An arginine rises from a strand of a polysaccharide lyase from Rhodobacterales, offering its positive charge to whatever lands nearby. More arginines lie around it, among loops carrying histidines and a tyrosine. This patch is the target for a 64-residue minibinder.

The target sequence: MKKFSIVGLFFATTLPSAVLAQNFEIIKPTESSFEVTETEIRVELSQNGCSAGYETACSIDFFQRSEYVSTHSHKHGDRVTYSWEIFVPEDFTYNALGHYLRAVRFLDGSGHSIFNFHLNTEVGYTIGQNTCIGLEGFGEWHLVEVHANWDSTEKKNIKDRTPGEIRVECDGVEVLSRSGRPNIGIDEEVWLALGLIGSTPLADGDNTKVLFRNVSIETQ

The starting binder: MKIDISKMTDIEIEDFFSDLYFIIKAKGKISNEDLNKLYDEIQSLPPHSPLYKKKVQYLVDNYL

Folding the sequences together gives this model.
Amino acid sequence: MKKFSIVGLFFATTLPSAVLAQNFEIIKPTESSFEVTETEIRVELSQNGCSAGYETACSIDFFQRSEYVSTHSHKHGDRVTYSWEIFVPEDFTYNALGHYLRAVRFLDGSGHSIFNFHLNTEVGYTIGQNTCIGLEGFGEWHLVEVHANWDSTEKKNIKDRTPGEIRVECDGVEVLSRSGRPNIGIDEEVWLALGLIGSTPLADGDNTKVLFRNVSIETQ
Amino acid sequence: MKIDISKMTDIEIEDFFSDLYFIIKAKGKISNEDLNKLYDEIQSLPPHSPLYKKKVQYLVDNYL
Repeated sequence: MKKFSIVGLFFATTLPSAVLAQNFEIIKPTESSFEVTETEIRVELSQNGCSAGYETACSIDFFQRSEYVSTHSHKHGDRVTYSWEIFVPEDFTYNALGHYLRAVRFLDGSGHSIFNFHLNTEVGYTIGQNTCIGLEGFGEWHLVEVHANWDSTEKKNIKDRTPGEIRVECDGVEVLSRSGRPNIGIDEEVWLALGLIGSTPLADGDNTKVLFRNVSIETQ
Repeated sequence: MKIDISKMTDIEIEDFFSDLYFIIKAKGKISNEDLNKLYDEIQSLPPHSPLYKKKVQYLVDNYL
């Protein structure tokens, strides 16, 4: 069993909202699309669910967002293990003409998505070209771990190596390893954004309900 | 000199796209807000798709 953390306790209780909010903040009001219970977090996009500041994009079908963003950030020199369990229902559908849903991402302070996972019905739950959970894994819980050494070193020469590292494991199997390069911008910080963001409107019959549990952020 | 990503492997393009954000941001030819919108759009595409590659090339052609 992994060590419990403040984030891990987030799933274990129905504590007062102030306690639950200490480690995460719902970035924008899609409250009906985001539900925390004793055992899990449910997330779903809706046609009318828009984060504040994205209303124009939603009205012209660019972004629909339902995310729970950590209130604790990390920066250059931090070694962090992020983990979550994800359940994608077998009837998951997102029919966004050539687009994938992004399901869990890492944000900097400017709102840039440094690193994100895709979710789709063609391949499954993926990171870049690497499959984390194939379609055959839908309908089951899976463990995802991201091990990061955050690095905002300014490179003077393109051949310089830096200490940055990102490694991804899915059910204990390494599916991505990148090292030797900076992975956040100079003077930037990074936040975990748990949830979903899509770039097109939902089609009739789309079902984007996804469950998370056992979310943990562990600094070394 | 123009970089032609059609000669790169899919893995090389993904790594390049990640690095490209910081390079374009540093050149300052586009606002952070607009760059983030372009990245959000591209990051919603399958990384191996023709449209993804076309849009990454667009970033090179216009902002690098």

Every structure and binding outcome here comes from a computer prediction, and none has been measured.

That arginine is the target's R102, which meets the binder's helix 2. Helix 1 lies against the target's R178 and R181, and the loop after helix 2 reaches the target's H99 and Y100. Each mutant is built from the best design so far, the incumbent, and compared with it. All mutations are in the binder.

What does Y39M do to helix 2, where the tyrosine rests against the target's H112?

Result: Predicted binding is reduced, and Y39 stays. The mutant cannot be placed on the target with confidence. A flexible methionine may be a poor substitute for a flat ring lying against histidine.

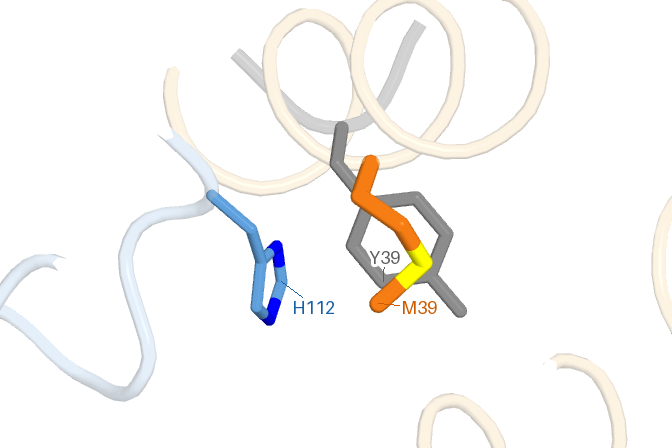
Y39M beside the target's H112, with the old side chain in gray, the new one in orange and the target in blue. Each close-up shows one of several predicted models, with close polar atoms joined by dashes; the description keeps to bonds found in a majority of the models.

What happens when F22L and H48F come together? F22, in helix 1, touches the target's N183, I184 and G185, while H48, in the loop, has no consistent partner.

Result: The modelled interface improves, making this the incumbent. L22 sits against the target's P182 and F48 against Q129. The binder's P47 gains contact with Y100, while its I11 and E14 lose contacts around G128 and Q129. Phenylalanine may give the loop a useful packing surface, but neither mutation can be credited alone.

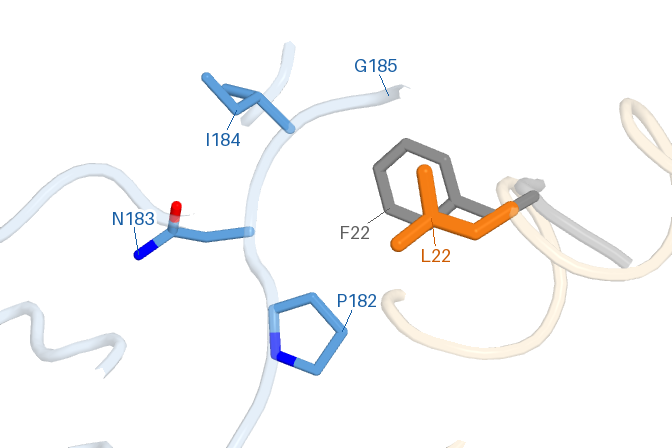
F22L with the target's P182, N183, I184 and G185.

How does D40N fare? This helix 2 aspartate lies against the target's F63 and forms a salt bridge with R102.

Result: The mutant is a far poorer predicted binder, with no reliable placement, and is dropped. Asparagine has nearly the same shape but no charge, which suggests that the attraction to R102 matters.

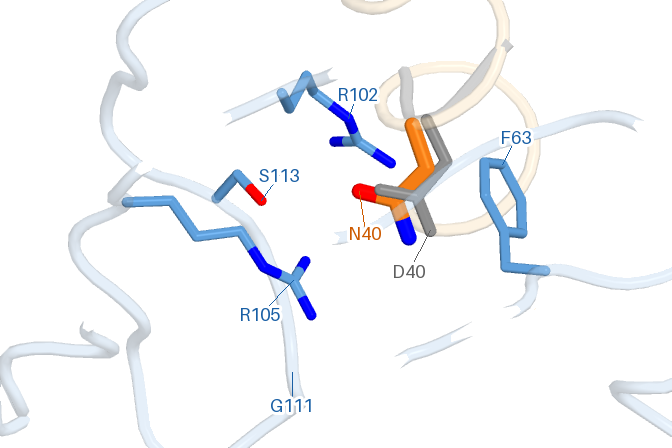
D40N laid onto the incumbent's pose, near the target's F63, R102 and R105.

What comes of P46A, which replaces a loop proline touching the target's G98 and Y100?

Result: Predicted binding is improved, and A46 is carried forward. It keeps the Y100 contact and forms a backbone-to-backbone hydrogen bond with G98, though the binder's P47 leaves G128. Unlike proline, alanine has a backbone NH to donate and no ring restricting the chain, either of which could allow the new bond.

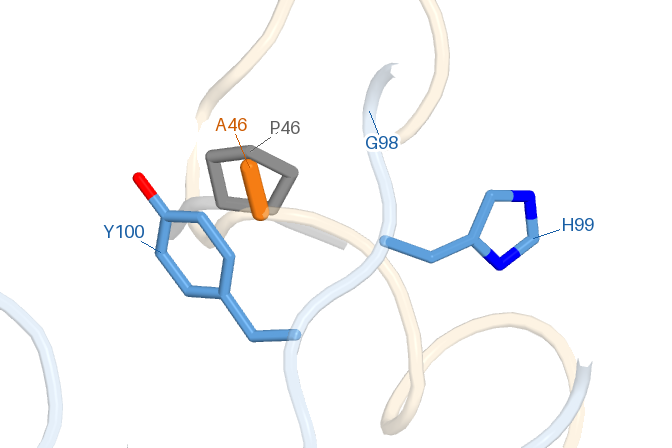
P46A beside the target's G98, H99 and Y100.

What about a pair of tyrosines, D10Y and F48Y? D10, in helix 1, only grazes the target's Q129, whereas F48 rests on G128 and Q129.

Result: The modelled interface deteriorates, so neither is kept. Y10 still just brushes Q129, and Y48 trades its packing for a faint contact with Y100. Helix 1 gains some contacts, but the binder's E14 loses its salt bridge with R178. The added hydroxyl at 48 may not suit that spot, although the pair leaves the cause open.

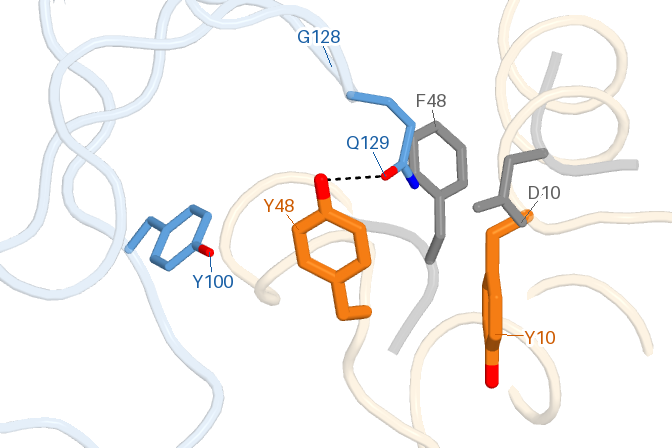
F48Y and D10Y with the target's Y100, G128 and Q129.

How does helix 2 take Q43V? The glutamine lies along the target's R102 and hydrogen bonds to it and to the backbone of S113, while its own backbone bonds to H118.

Result: Predicted binding is sharply reduced, and Q43 remains. Valine keeps the R102 packing and the backbone bond to H118, but the side-chain hydrogen bonds vanish, as does the contact between the binder's P47 and the target's H118. The site appears to need glutamine's reach and polar tip.

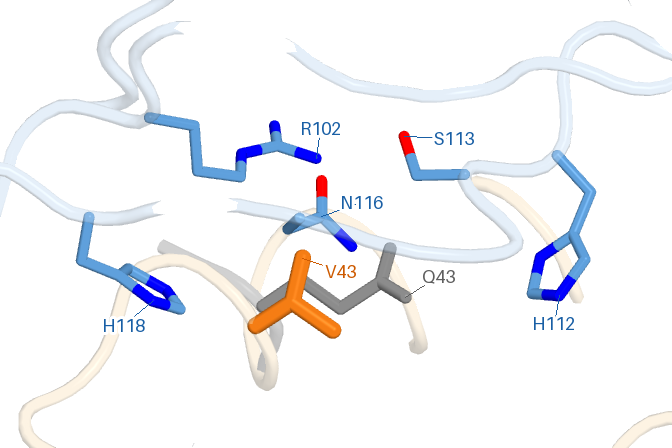
Q43V among the target's R102, S113 and H118.

What follows from D10G with D19S? D10 skims the target's Q129, and D19, further along helix 1, forms a salt bridge with R181.

Result: This is a much poorer predicted binder, and the incumbent stands. No trustworthy bound arrangement emerges. Serine removes a charge facing R181 and glycine tends to loosen helices, so either or both could be responsible.

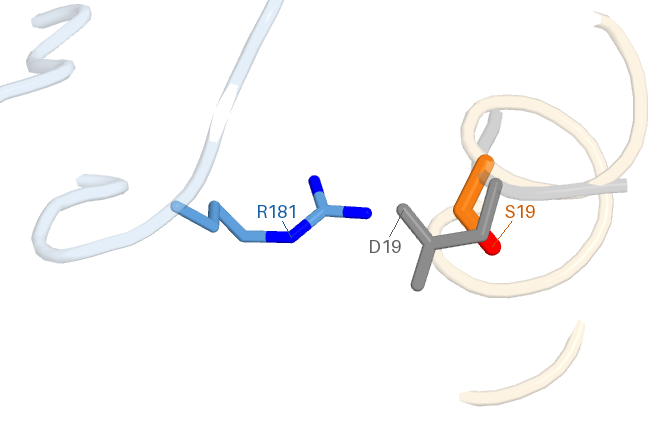
D19S laid onto the incumbent's pose, beside the target's R181.

Where do I11E and E14D lead? In helix 1, I11 touches the target's Q129 and E14 pairs with R178.

Result: The mutant is a better predicted binder and becomes the incumbent. E11 still touches Q129 and D14 still bridges to R178, while the binder's D40 loses a salt bridge with R105. The contacts offer no clear explanation, though the shorter acid may meet R178 in a more comfortable geometry.

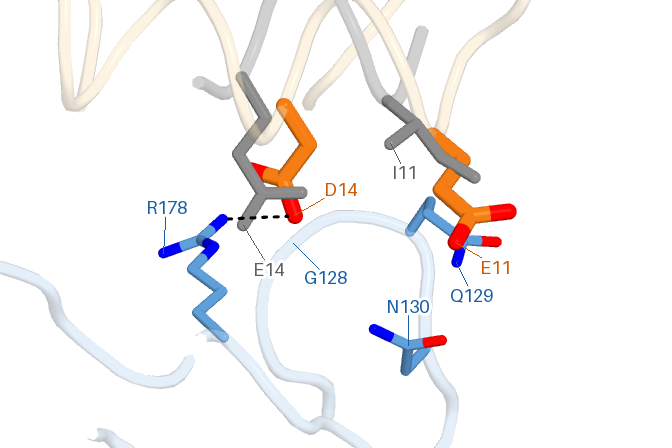
E14D and I11E with the target's G128, Q129 and R178.

What does D40N do in this changed background, where the aspartate still touches the target's F63 and pairs with R102?

Result: Predicted binding is again greatly reduced, and D40 is retained. This time the mutant can be placed, and N40 hydrogen bonds to R102 without the salt bridge or the F63 contact. A neutral hydrogen bond seems unable to replace the charge pair.

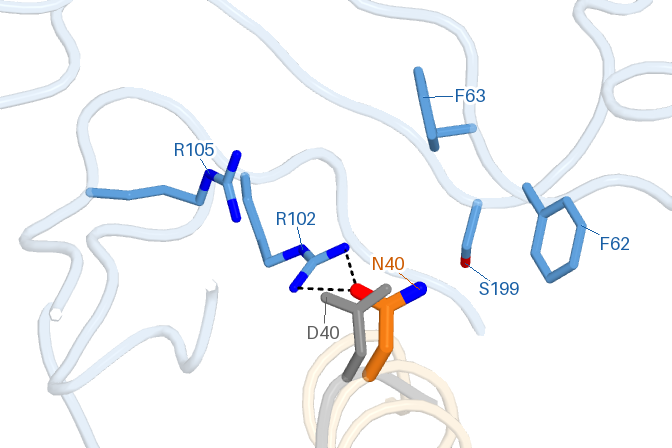
D40N with the target's F63, R102, R105 and S199.

What happens with D10N, the same chemical swap at an aspartate that hardly reaches the target's Q129?

Result: The modelled interface improves, and N10 joins the incumbent. It settles against Q129 as the binder's E11 draws back. With no salt bridge to the target to lose here, a neutral amide may sit more easily beside glutamine, and it may also ease the crowding of negative charge along helix 1.

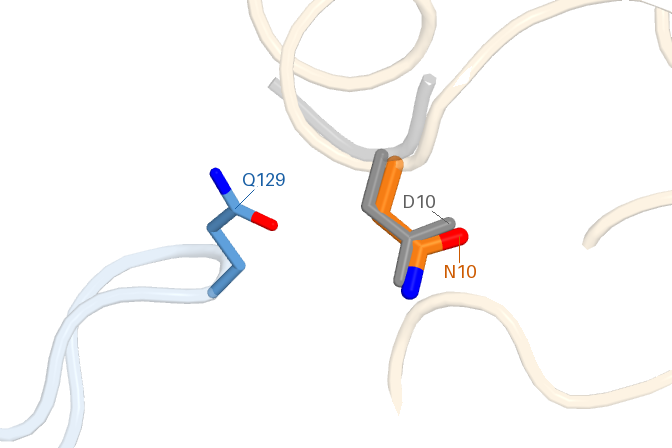
D10N beside the target's Q129.

What is the effect of D14R, at the aspartate paired with the target's R178?

Result: The mutant is a far poorer predicted binder and is discarded. R14 lies against R178, putting positive charges close together, and repulsion is the likely cause. The binder's D40 regains R105, but its L22 loses P182 and I184, and its N32 loses a hydrogen bond to the target's S110.

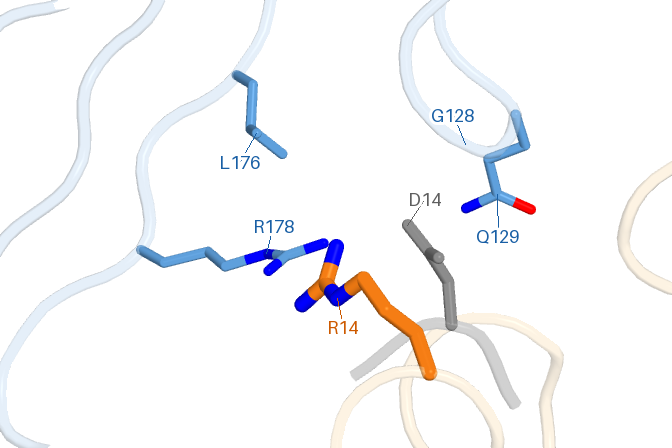
D14R with the target's Q129, L176 and R178.

How do L22V and A46V behave together? L22 now nestles against the target's P182, N183 and I184, and A46 bonds to the G98 backbone and touches Y100.

Result: The modelled interface deteriorates badly, and both are rejected. V22 has no lasting contact with the target, and the binder's N32 loses S110. V46 keeps its backbone bond and spreads across G98, H99 and Y100. Valine may be too short at 22, but a cost at 46 cannot be excluded.

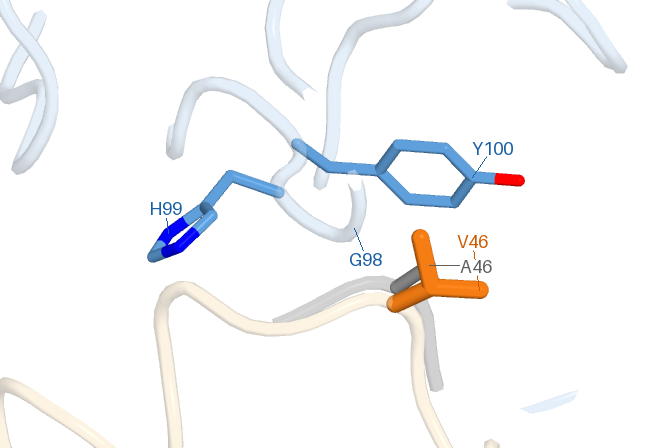
A46V against the target's G98, H99 and Y100.

What if D14E alone restores the original glutamate at the salt bridge with the target's R178?

Result: Predicted binding is reduced, so D14 stays. E14 keeps the bridge and adds packing against R178, and the binder's D40 regains R105, but its N10 loses Q129. This isolates a preference for aspartate, perhaps because the shorter chain seats helix 1 better.

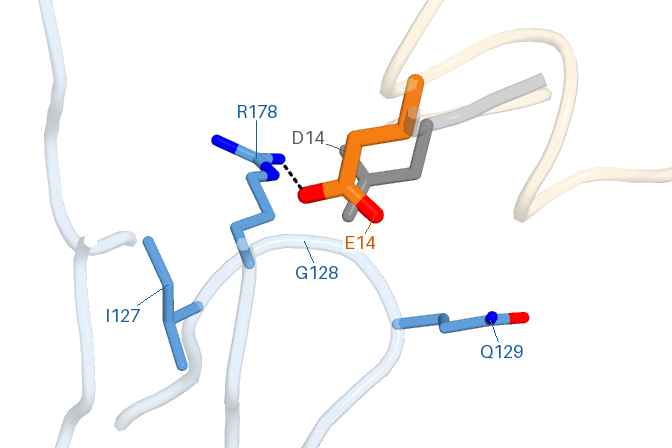
D14E near the target's G128, Q129 and R178.

What does N36H bring to helix 2? The asparagine hydrogen bonds to the backbone and side chain of the target's S110 and leans on H112.

Result: It makes a much poorer predicted binder, leaving N36 in place. H36 keeps the bond to the S110 backbone and touches G111 and H112, but the bond to the serine side chain is gone, and the binder's N32 also loses S110. The ring probably disturbs a polar network that fits a small amide.

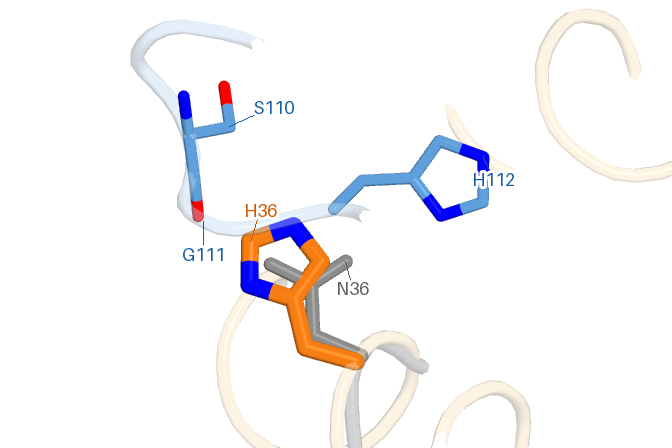
N36H with the target's S110, G111 and H112.

How does L22I compare, swapping in an isomer of the leucine that touches the target's P182, N183 and I184?

Result: Predicted binding is heavily reduced, and leucine is kept. I22 touches the same residues, while the binder's N32 loses its bond to S110. The local contacts do not explain so large a drop. Isoleucine, like valine, branches next to the backbone, which may fit this helical position poorly.

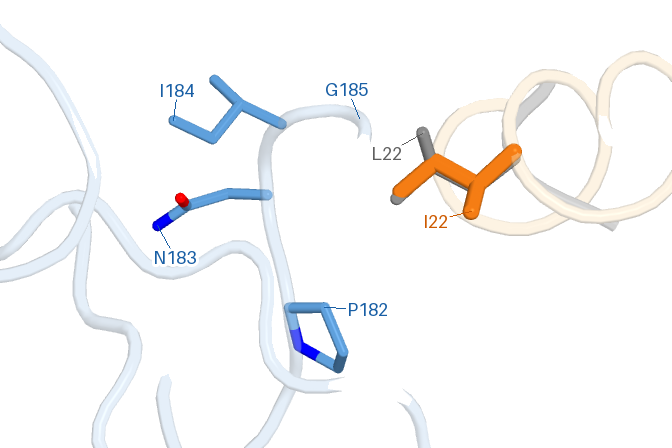
L22I beside the target's P182, N183, I184 and G185.

What do D40V and L45I do together? D40 sits against the target's F63 and pairs with R102, while L45, in the binder's loop, rests on the target's H99.

Result: The mutant is a far poorer predicted binder, and neither mutation is kept. It finds no dependable position on the target. Valine removes the charge facing R102, as asparagine does, so D40V is the likelier cause, though L45I may contribute.

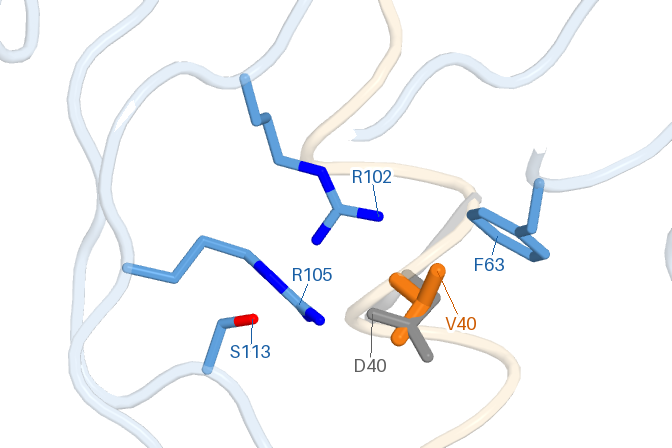
D40V laid onto the incumbent's pose, near the target's F63, R102, R105 and S113.

What comes of E11L, at a helix 1 glutamate now in only glancing contact with the target's Q129?

Result: The modelled interface deteriorates severely, and E11 stays. Leucine makes equally faint contact, and the binder's N32 again loses S110. Nothing at position 11's own contact accounts for this, though the lost negative charge could matter near an arginine-rich surface.

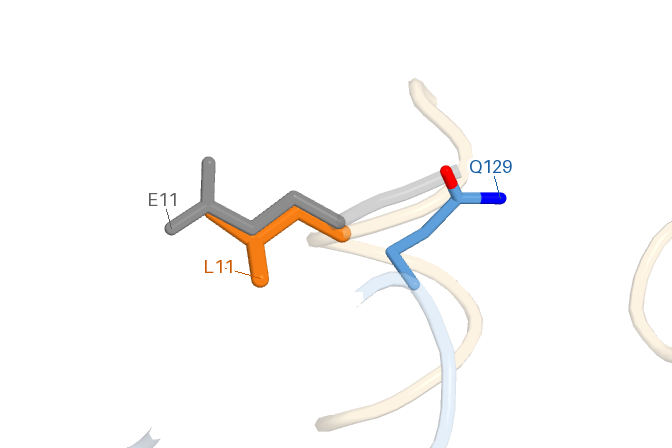
E11L beside the target's Q129.

The best design overall carries D10N, I11E, E14D, F22L, P46A and H48F. It is a far better predicted binder than the starting design, and its interface is modelled with confidence.

The final binder: MKIDISKMTNEEIDDFFSDLYLIIKAKGKISNEDLNKLYDEIQSLAPFSPLYKKKVQYLVDNYL

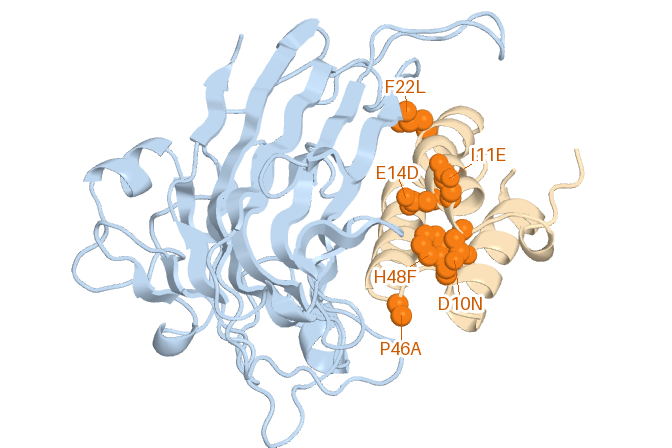
The whole final complex, with the target in pale blue, the binder in pale orange and the side chains that differ from the start as orange spheres.

Against this target, the predictions favor acids facing the arginines. The binder's D40 pairs with R102, its D14 with R178, its D19 with R181, and its D15 with both R178 and R181. Position 40 appears to need its charge, and at 14 aspartate does better than glutamate and far better than arginine. The case for D19 rests on a double mutant, and D15 is untested. Near the target's Q129, asparagine is favored over aspartate at 10, and glutamate over leucine at 11.

Along helix 2, the predictions favor amides that make side-chain hydrogen bonds, N36 to the target's S110 and Q43 to its R102 and S113, with the ring of Y39 against its H112. The bond from the binder's N32 to S110 disappears in several much poorer predicted binders, so it may be worth preserving. Position 22 does best with leucine against the target's P182 to I184. In the loop, alanine at 46 allows a backbone bond to the target's G98, and phenylalanine at 48 covers its G128 and Q129, although position 48 is never varied alone.

The predictions argue against neutralizing the binder's D40, placing a positive charge opposite the target's R178, giving up the helix 2 amides or tyrosine, and putting a side chain that branches next to the backbone at 22.